Target: cupin domain from Actinomycetes, MVSFLGRRSVGAVVVPPAEALDYRPAEWAGALVVVEHGTLEVECANGVGARFEAGAVLTFANVRPRRLLNPGAVPLVLSMVRPTPHRR
Starting antibody, heavy-chain and light-chain variable domains: VH: EVKLLESGGGLVQPGGSQKLSCAASGFTLSDHILSWVRQAPGKGLEWIGEITFASGTTNYTPSLKDKFIISRDNAKNTLYLQMSKVRSEDTALYYCARFSSRGYAYWGQGTTLTVSS VL: DIVMTQAAFSNPVTLGTSASISCRSSKSVKDPLGYTALYWYLQKPGQSPQLLIYQLSKLGSGVPDRFSSSGSGTDFTLRISRVEAEDVGVYYCAQGLDKPFTFGGGTKLEIK

In silico complex, binder last:
């Protein structure tokens, strides 16, 4: 628990309808992820998936995602908040 | 090149069962959203349902969901539509199509199911 | 379900003139970000449907710019300038905002 040692960084990602992103631990691990719009489907390596609607807040602490998918017909907007451990 | 080829149509008795196939080439089927759409003779297009990505989550038009099962075989890169207890109103041309951020840009040529006594 | 409504036919048009095809949805097909999940498809005689328009007004691949589409949250119009013989067929509007994806009943365009 070192949340006061660094700043938080906020990013946003837009996934077009019916498209996917490969999961990259460097970008997403340790982040708090908010589904701002649309539907997120998280696909894990074992093929198990879960869906999250707008307003959902999640982390990837106990899963190993393969892809982040937009199963919908509207844009998926995700925001992520992660601690910034230290300024250079 | 992206191609979709439906098969498995033909003549079927009322009350019977049928399984339609859609062979996909030029892309990996489980990386996309695939759908079945049918068209009764002289009628418009009717969306049946979809299967999404590797997880295989399906969605159906509510009035049709007890009649149809959408599935796929990823090793064969093939989409399926299983129909049960077919009736004369199920006579139609059945298309498979791929959905993307641009909508349904890829369609097969369709396969005809005819239900007759 | 969002119902898409079209007239079954339009008047036959003279080659080289303009045509308009109307579509109405039973509720808005626009999401809170302003993304409009409206599509137009053409089915030529004996052929599979082909995409003309997506996201209300964007042209599908290879679709000539004499096709255009506009509208509000529930009222939509496809316009065809300089109608050609190859434009004969049935035009379907469709929405993807809510599942099930739904098509209109189709509007037949004929050349006079």
């Amino acid at each position: 628990m070192v949340s006061f040692l660094g700043r938080r960084s906020v990013g946003a990602v837009v996934v077009p309808p019916a498209e996917a992103l490969d999961y990259r631990p460097a970008e997403w691990a340790g982040a708090l992820v908010v589904v701002e719009h649309g539907t997120l489907e998280v696909e894990c390596a074992n093929g198990v998936g879960a869906r999250f609607e707008a307003g959902a807040v999640l982390t990837f602490a106990n899963v190993r995602p393969r892809r982040l998918l937009n199963p919908g017909a509207v844009p998926l907007v995700l925001s992520m908040v992660r601690p910034t451990p230290h300024r250079r | 090149e992206v191609k979709l080829l439906e098969s498995g149509g033909g003549l079927v008795q009322p009350g019977g069962s049928q399984k339609l196939s859609c062979a996909a080439s030029g892309f990996t089927l489980s990386d996309h959203i695939l759908s079945w759409v049918r068209q009764a003779p002289g009628k418009g297009l009717e969306w049946i349902g979809e299967i999404t990505f590797a997880s295989g989550t399906t969605n159906y038009t509510p009035s049709l969901k007890d009649k149809f099962i959408i599935s796929r075989d990823n090793a064969k890169n093939t989409l399926y539509l299983q129909m049960s207890k077919v009736r004369s109103e199920d006579t139609a041309l059945y298309y498979c199509a791929r959905f993307s951020s641009r909508g349904y840009a890829y369609w097969g040529q369709g396969t005809t199911l005819t239900v007759s006594s | 379900d969002i119902v898409m409504t079209q007239a079954a036919f339009s008047n036959p048009v003279t080659l080289g003139t303009s045509a308009s095809i109307s579509c109405r949805s039973s509720k808005s097909v626009k999401d809170p970000l302003g993304y409009t999940a409206l599509y137009w498809y053409l089915q030529k005689p004996g052929q599979s449907p082909q995409l003309l328009i997506y996201q209300l007004s964007k042209l599908g691949s290879g679709v000539p710019d004499r096709f255009s589409s506009s509208g509000s949250g529930t009222d939509f119009t496809l316009r065809i300038s300089r109608v050609e013989a190859e434009d004969v067929g049935v035009y379907y509007c469709a929405q993807g905002l809510d599942k099930p994806f739904t098509f209109g009943g189709g509007t037949k365009l004929e050349i006079k």

None of what follows was measured: the structures and the binding outcomes alike were computed, the outcomes being estimates drawn from the modelled interfaces.

### Step 1: light-chain Y to Q at position 35

As a result of the light-chain substitution Y to Q at position 35, affinity was predicted to decrease relative to the template, here the starting antibody. (Residues are numbered sequentially along each chain.) Y35 lies in the first light-chain CDR loop, where its ring packed against target V74 and P75. Q35 kept only a marginal contact with P75. Neighboring light-chain D31 and L33 picked up contacts with P75, and L33 also reached V77, but L33 gave up its packing on H37. A likely reason for the loss is that a polar, non-aromatic side chain suits this hydrophobic patch less well. The template was unchanged.

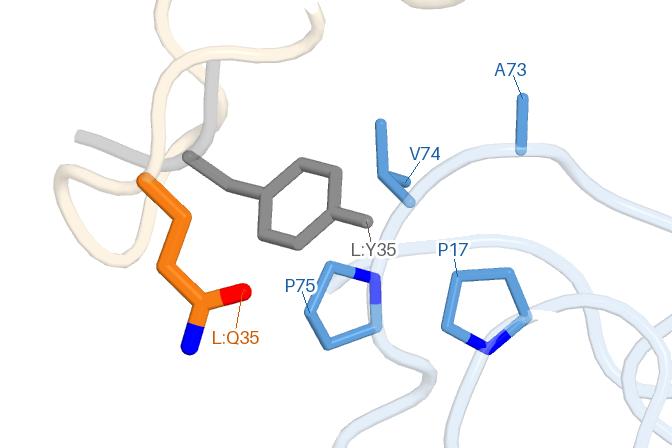
Light-chain Y to Q at position 35, with the old side chain in gray, the new one in orange and target residues P17, A73, V74 and P75 in blue. These views use one predicted model apiece and draw its polar contacts as dashes; a bond that most other predictions lack is treated as absent in the text.

### Step 2: heavy-chain A to V at position 54

The interaction between the target and the heavy-chain A to V variant at position 54 was predicted to be essentially unaffected. This residue sits in the second heavy-chain CDR loop, where A54 packed on target E43. V54 kept that contact and added one with G47. The extra hydrophobic bulk was accommodated, but it probably offered little to an acidic neighbor such as E43. With no predicted gain, A54 stayed in the template.

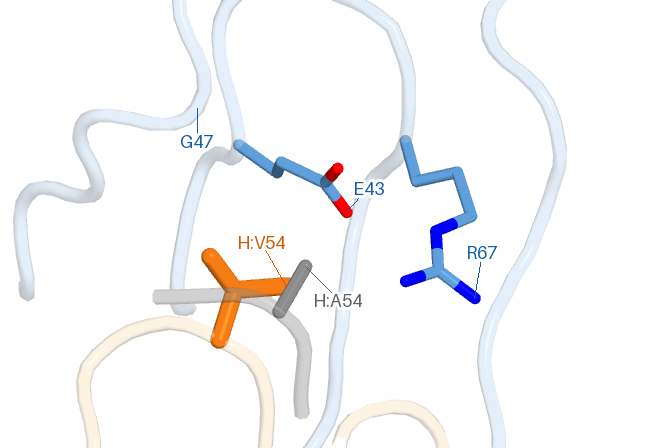
Heavy-chain A to V at position 54, shown with target residues E43, G47 and R67.

### Step 3: heavy-chain S to Y at position 100

The heavy-chain S to Y variant at position 100 was predicted to be a weaker binder than the template. S100 belongs to the third heavy-chain CDR loop and had only a slight contact with target P17 and A18. Y100 touched the same two residues just as lightly, so the much larger aromatic side chain gained no real packing. The listed contacts do not account for the decline; the cost of placing a bulky ring at the edge of the interface is one possibility. The template kept S100.

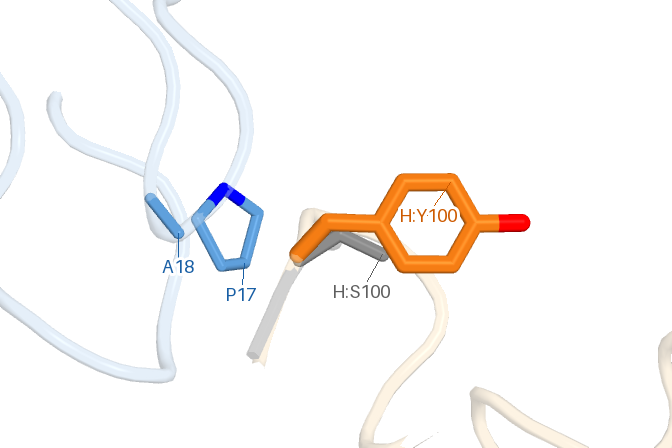
Heavy-chain S to Y at position 100, shown with target residues P17 and A18.

### Step 4: heavy-chain A to K at position 54

So, the heavy-chain A to K variant at position 54 versus the template: the variant was predicted to bind tighter. A54 had packed on target E43; K54 packed on both E43 and G47. The new side chain also placed a positive charge near target R67, which is normally unfavorable. The likeliest explanation for the net gain is attraction between the lysine and the acidic E43, since V54 had reached the same two residues without a predicted benefit. K54 was carried forward into the template.

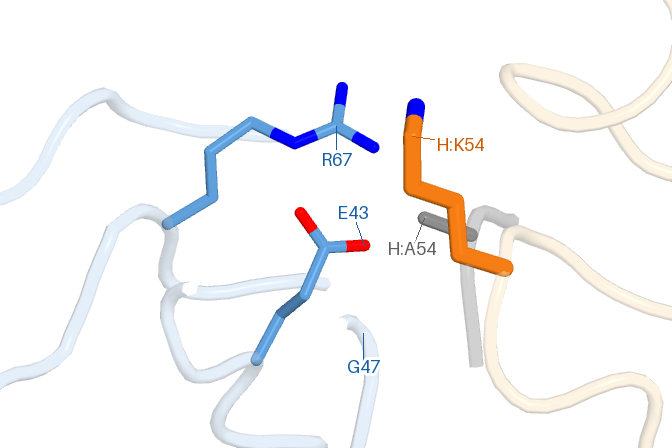
Heavy-chain A to K at position 54, shown with target residues E43, G47 and R67.

### Step 5: light-chain D to E at position 31

As a result of the light-chain substitution D to E at position 31, affinity was predicted to decrease. D31, in the first light-chain CDR loop, both hydrogen-bonded to target H37 and packed against it. E31 retained the hydrogen bond but not the packing. Nearby, light-chain P32 lost its contact with H37 and Y35 lost its contact with V74. The charge was the same in both variants, so the extra length of glutamate is the probable cause, perhaps through a small disturbance of the loop. The template kept D31.

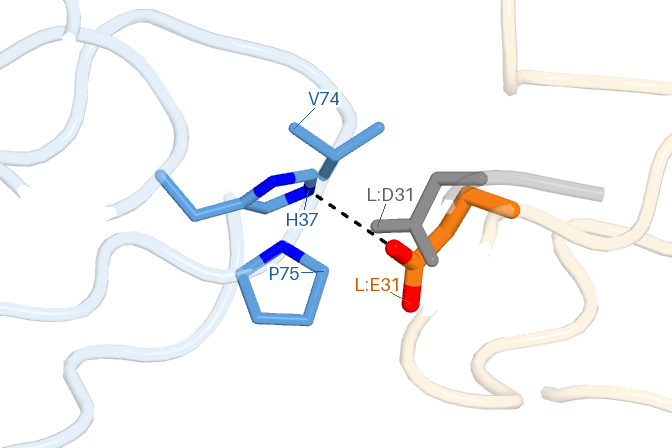
Light-chain D to E at position 31, shown with target residues H37, V74 and P75.

### Step 6: light-chain G to W at position 96

The interaction between the target and the light-chain G to W variant at position 96 was predicted to suffer badly. G96 is in the third light-chain CDR loop and only grazed target A73. W96 did no more than that, although light-chain F101 gained packing on A73. The contacts therefore do not explain so large a drop. Size offers a tentative reason: replacing a residue that has no side chain with the bulkiest one may have strained the loop or its surroundings. The substitution was not adopted.

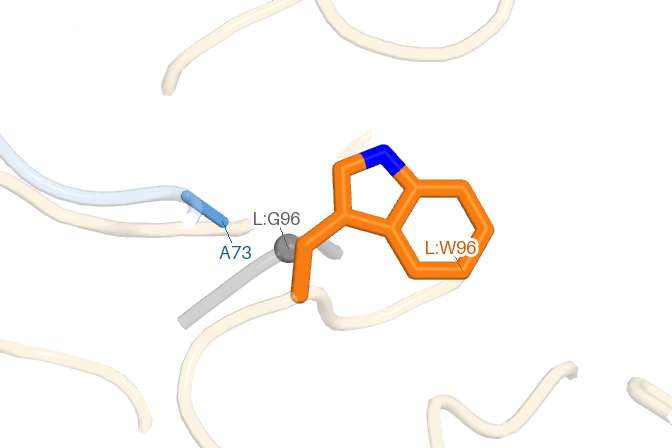
Light-chain G to W at position 96, shown with target residue A73.

### Step 7: heavy-chain S to E at position 55

The heavy-chain S to E variant at position 55 was predicted to be a weaker binder than the template. S55, in the second heavy-chain CDR loop, made a hydrogen bond to target E41. E55 lost that bond and instead lay against E41 and G49. Two acidic side chains were thus brought together, and repulsion between their like charges is a plausible reason for the decline. The small, neutral, polar serine remained in the template.

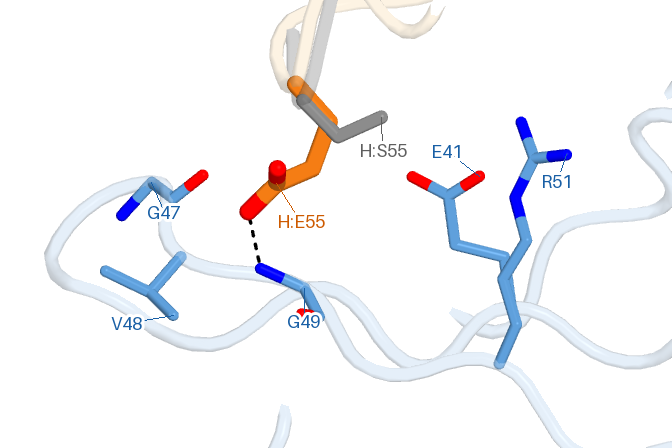
Heavy-chain S to E at position 55, shown with target residues E41, G47, V48, G49 and R51.

### Step 8: heavy-chain D to Q at position 31

So, the heavy-chain D to Q variant at position 31 versus the template: the two were predicted to bind about equally well. D31, in the first heavy-chain CDR loop, formed a salt bridge with target R67. Q31, which is uncharged, had only a faint contact with that arginine. At the same time, heavy-chain K54 was no longer recorded as lying close to R67. The loss of the salt bridge carried no predicted penalty, which suggests that this ion pair contributed little overall. D31 stayed in the template.

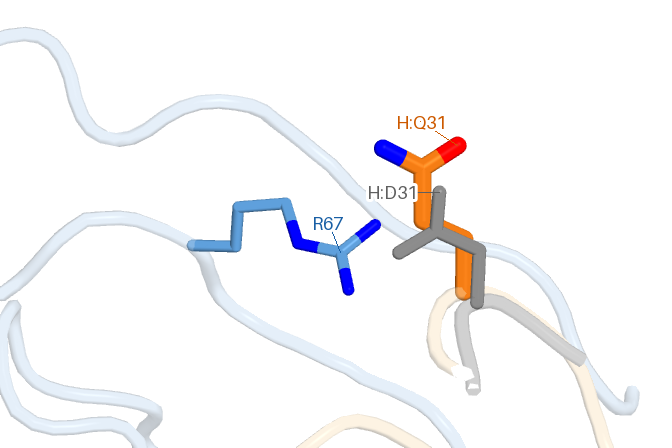
Heavy-chain D to Q at position 31, shown with target residue R67.

### Step 9: heavy-chain F to S at position 53

As a result of the heavy-chain substitution F to S at position 53, affinity was predicted to decrease sharply. F53, in the second heavy-chain CDR loop, packed across target A18, L69, N70 and P71. S53 had only slight contacts with E41, L69 and P71. Heavy-chain T52 gained packing on P71, but the salt bridge from heavy-chain D31 to R67 and the packing of light-chain L33 on H37 both disappeared. The main reason is probably the loss of a large hydrophobic surface that serine is too small and too polar to replace. F53 was retained.

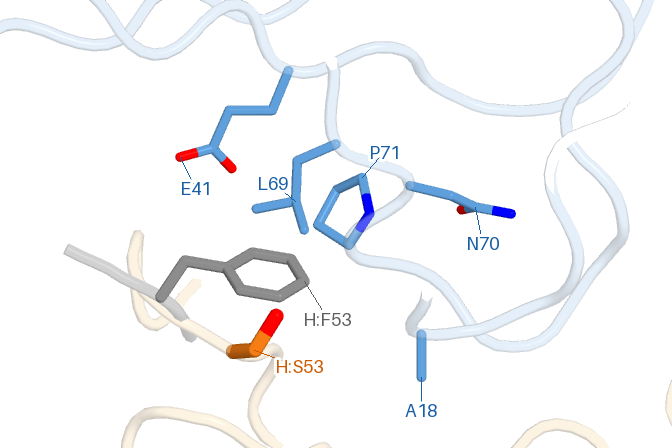
Heavy-chain F to S at position 53, shown with target residues A18, E41, L69, N70 and P71.

### Step 10: heavy-chain F to Y at position 99

The interaction between the target and the heavy-chain F to Y variant at position 99 was predicted to suffer. F99, in the third heavy-chain CDR loop, packed on target A18 and A73, while Y99 packed only on A18. On the light chain, K99 gained a hydrogen bond to the backbone of P71 and F101 gained packing on A73, but P32 lost its contact with H37. The added hydroxyl probably fits poorly beside small, nonpolar alanines. The template kept F99.

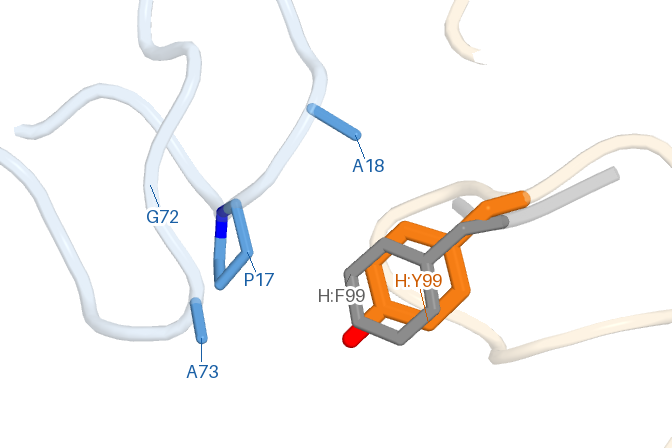
Heavy-chain F to Y at position 99, shown with target residues P17, A18, G72 and A73.

### Step 11: heavy-chain D to N at position 31

The heavy-chain D to N variant at position 31 was predicted to be no different from the template in binding. The salt bridge between D31 and target R67 gave way to a hydrogen bond from N31 to the same arginine. Asparagine is close to aspartate in size but carries no charge. As with Q31, removing the negative charge had no clear predicted effect, so a full ion pair does not appear to be essential here. D31 again remained in place.

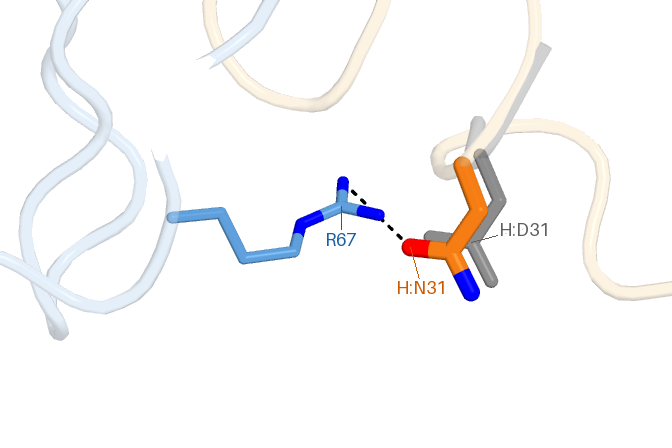
Heavy-chain D to N at position 31, shown with target residue R67.

### Step 12: light-chain P to S at position 32

So, the light-chain P to S variant at position 32 versus the template: the variant was predicted to bind tighter. P32, in the first light-chain CDR loop, packed on target H37. S32 exchanged that packing for a hydrogen bond to the same histidine. A small polar side chain probably suits the polar H37 better than proline, whose side chain cannot form hydrogen bonds. S32 joined K54 in the template.

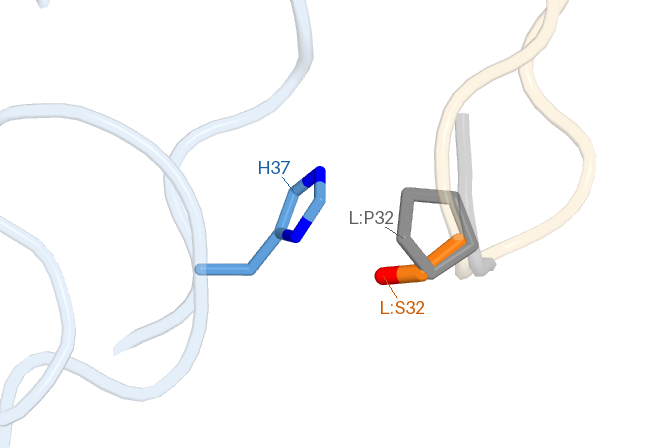
Light-chain P to S at position 32, shown with target residue H37.

### Step 13: light-chain L to R at position 97

As a result of the light-chain substitution L to R at position 97, affinity was predicted to hold. This residue is in the third light-chain CDR loop, where L97 made only marginal contact with target V74. R97 did the same, despite being longer and positively charged. A side chain with so little contact probably has little influence on binding, whatever its character. The template kept L97.

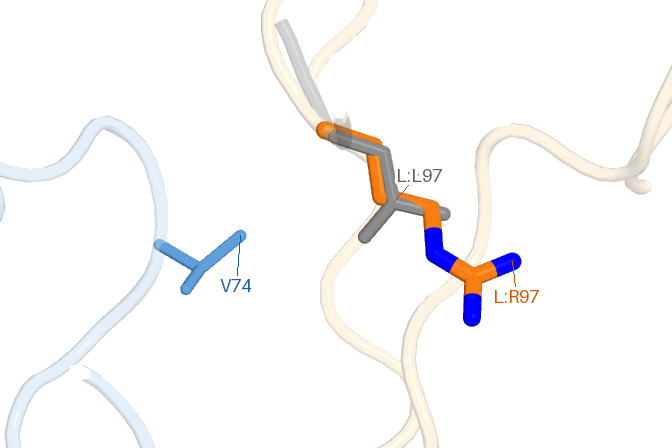
Light-chain L to R at position 97, shown with target residue V74.

### Step 14: heavy-chain F to K at position 53

The interaction between the target and the heavy-chain F to K variant at position 53 was predicted to suffer severely. F53 packed on target A18, L69, N70 and P71. With K53, the modelling did not settle on a reliable placement of the antibody, so no replacement contacts can be described with confidence. A charged, flexible side chain is probably a poor substitute for an aromatic ring on this largely nonpolar surface. The template was left alone.

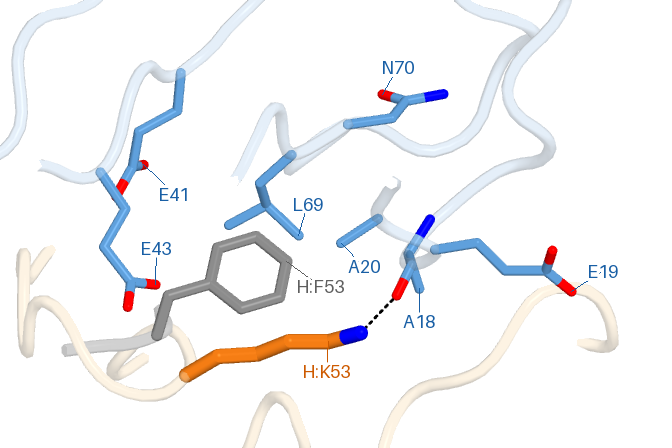
Heavy-chain F to K at position 53, shown with target residues A18, E19, A20, E41, E43, L69 and N70.

### Step 15: heavy-chain F to Y at position 53

The heavy-chain F to Y variant at position 53 was predicted to be a weaker binder than the template. Y53 still packed on target L69, N70 and P71, and its side chain formed hydrogen bonds to the backbone of A18 and N70. The packing of F53 on A18 was lost. The new hydrogen bonds evidently did not compensate in the prediction, perhaps because the hydroxyl put a polar group into a mostly hydrophobic contact. F53 stayed.

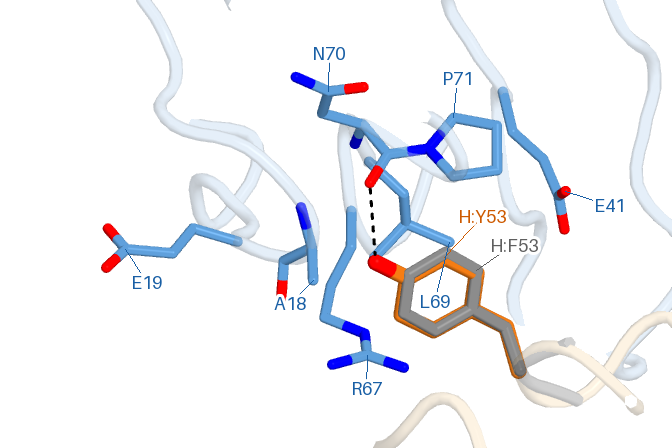
Heavy-chain F to Y at position 53, shown with target residues A18, E19, E41, R67, L69, N70 and P71.

### Step 16: heavy-chain S to A at position 101

So, the heavy-chain S to A variant at position 101 versus the template: they were predicted to bind about the same. S101, in the third heavy-chain CDR loop, packed on target P17 and E19, hydrogen-bonded to E19 and shared a backbone-to-backbone hydrogen bond with P17. A101 kept both contacts with P17 but lost those with E19. The serine hydroxyl therefore seems to add little. S101 was kept.

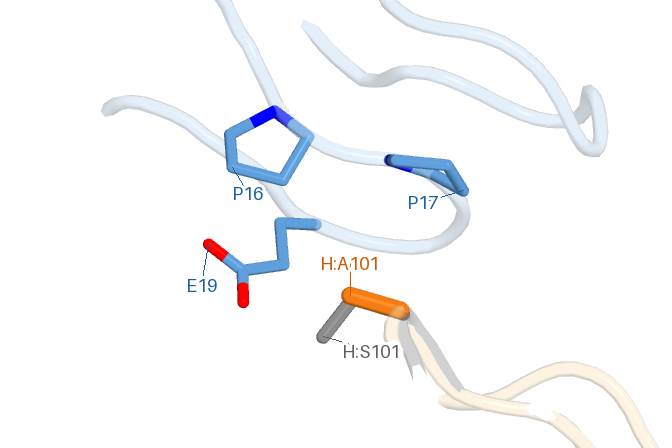
Heavy-chain S to A at position 101, shown with target residues P16, P17 and E19.

### Final design and lessons

The best design carried two substitutions, heavy-chain A to K at position 54 and light-chain P to S at position 32, and was predicted to bind far more strongly than the starting antibody.

Final antibody, heavy-chain and light-chain variable domains: VH: EVKLLESGGGLVQPGGSQKLSCAASGFTLSDHILSWVRQAPGKGLEWIGEITFKSGTTNYTPSLKDKFIISRDNAKNTLYLQMSKVRSEDTALYYCARFSSRGYAYWGQGTTLTVSS VL: DIVMTQAAFSNPVTLGTSASISCRSSKSVKDSLGYTALYWYLQKPGQSPQLLIYQLSKLGSGVPDRFSSSGSGTDFTLRISRVEAEDVGVYYCAQGLDKPFTFGGGTKLEIK

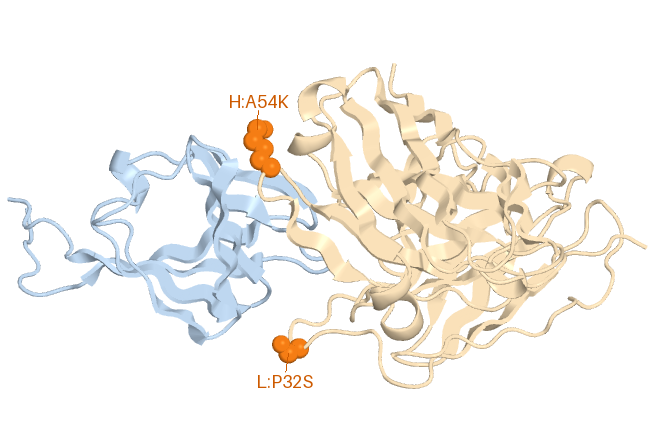
The whole final complex, with the target in pale blue, the antibody in pale orange and the side chains that differ from the start as orange spheres.

For this target, the predictions favor a hydrophobic aromatic core from the heavy chain. Phenylalanine was preferred at position 53, against A18, L69, N70 and P71: tyrosine was weaker there, and serine and lysine far weaker. Phenylalanine was also preferred over tyrosine at position 99, beside A18 and A73. On the light chain, Y35 was favored over glutamine against V74 and P75.

Around this core, the predictions favor side chains matched to their polar neighbors. Lysine suited heavy-chain position 54 near E43, whereas valine gave no clear change from alanine. Serine suited position 55 near E41, where glutamate was worse. Near H37, the light chain did best with aspartate at position 31 and serine at position 32.

Some positions were tolerant. Heavy-chain D31 could become N or Q and S101 could become A, and light-chain L97 could become R, all with little predicted change. The predictions advise against large aromatics at heavy-chain position 100 and especially light-chain position 96, though the contacts do not show why.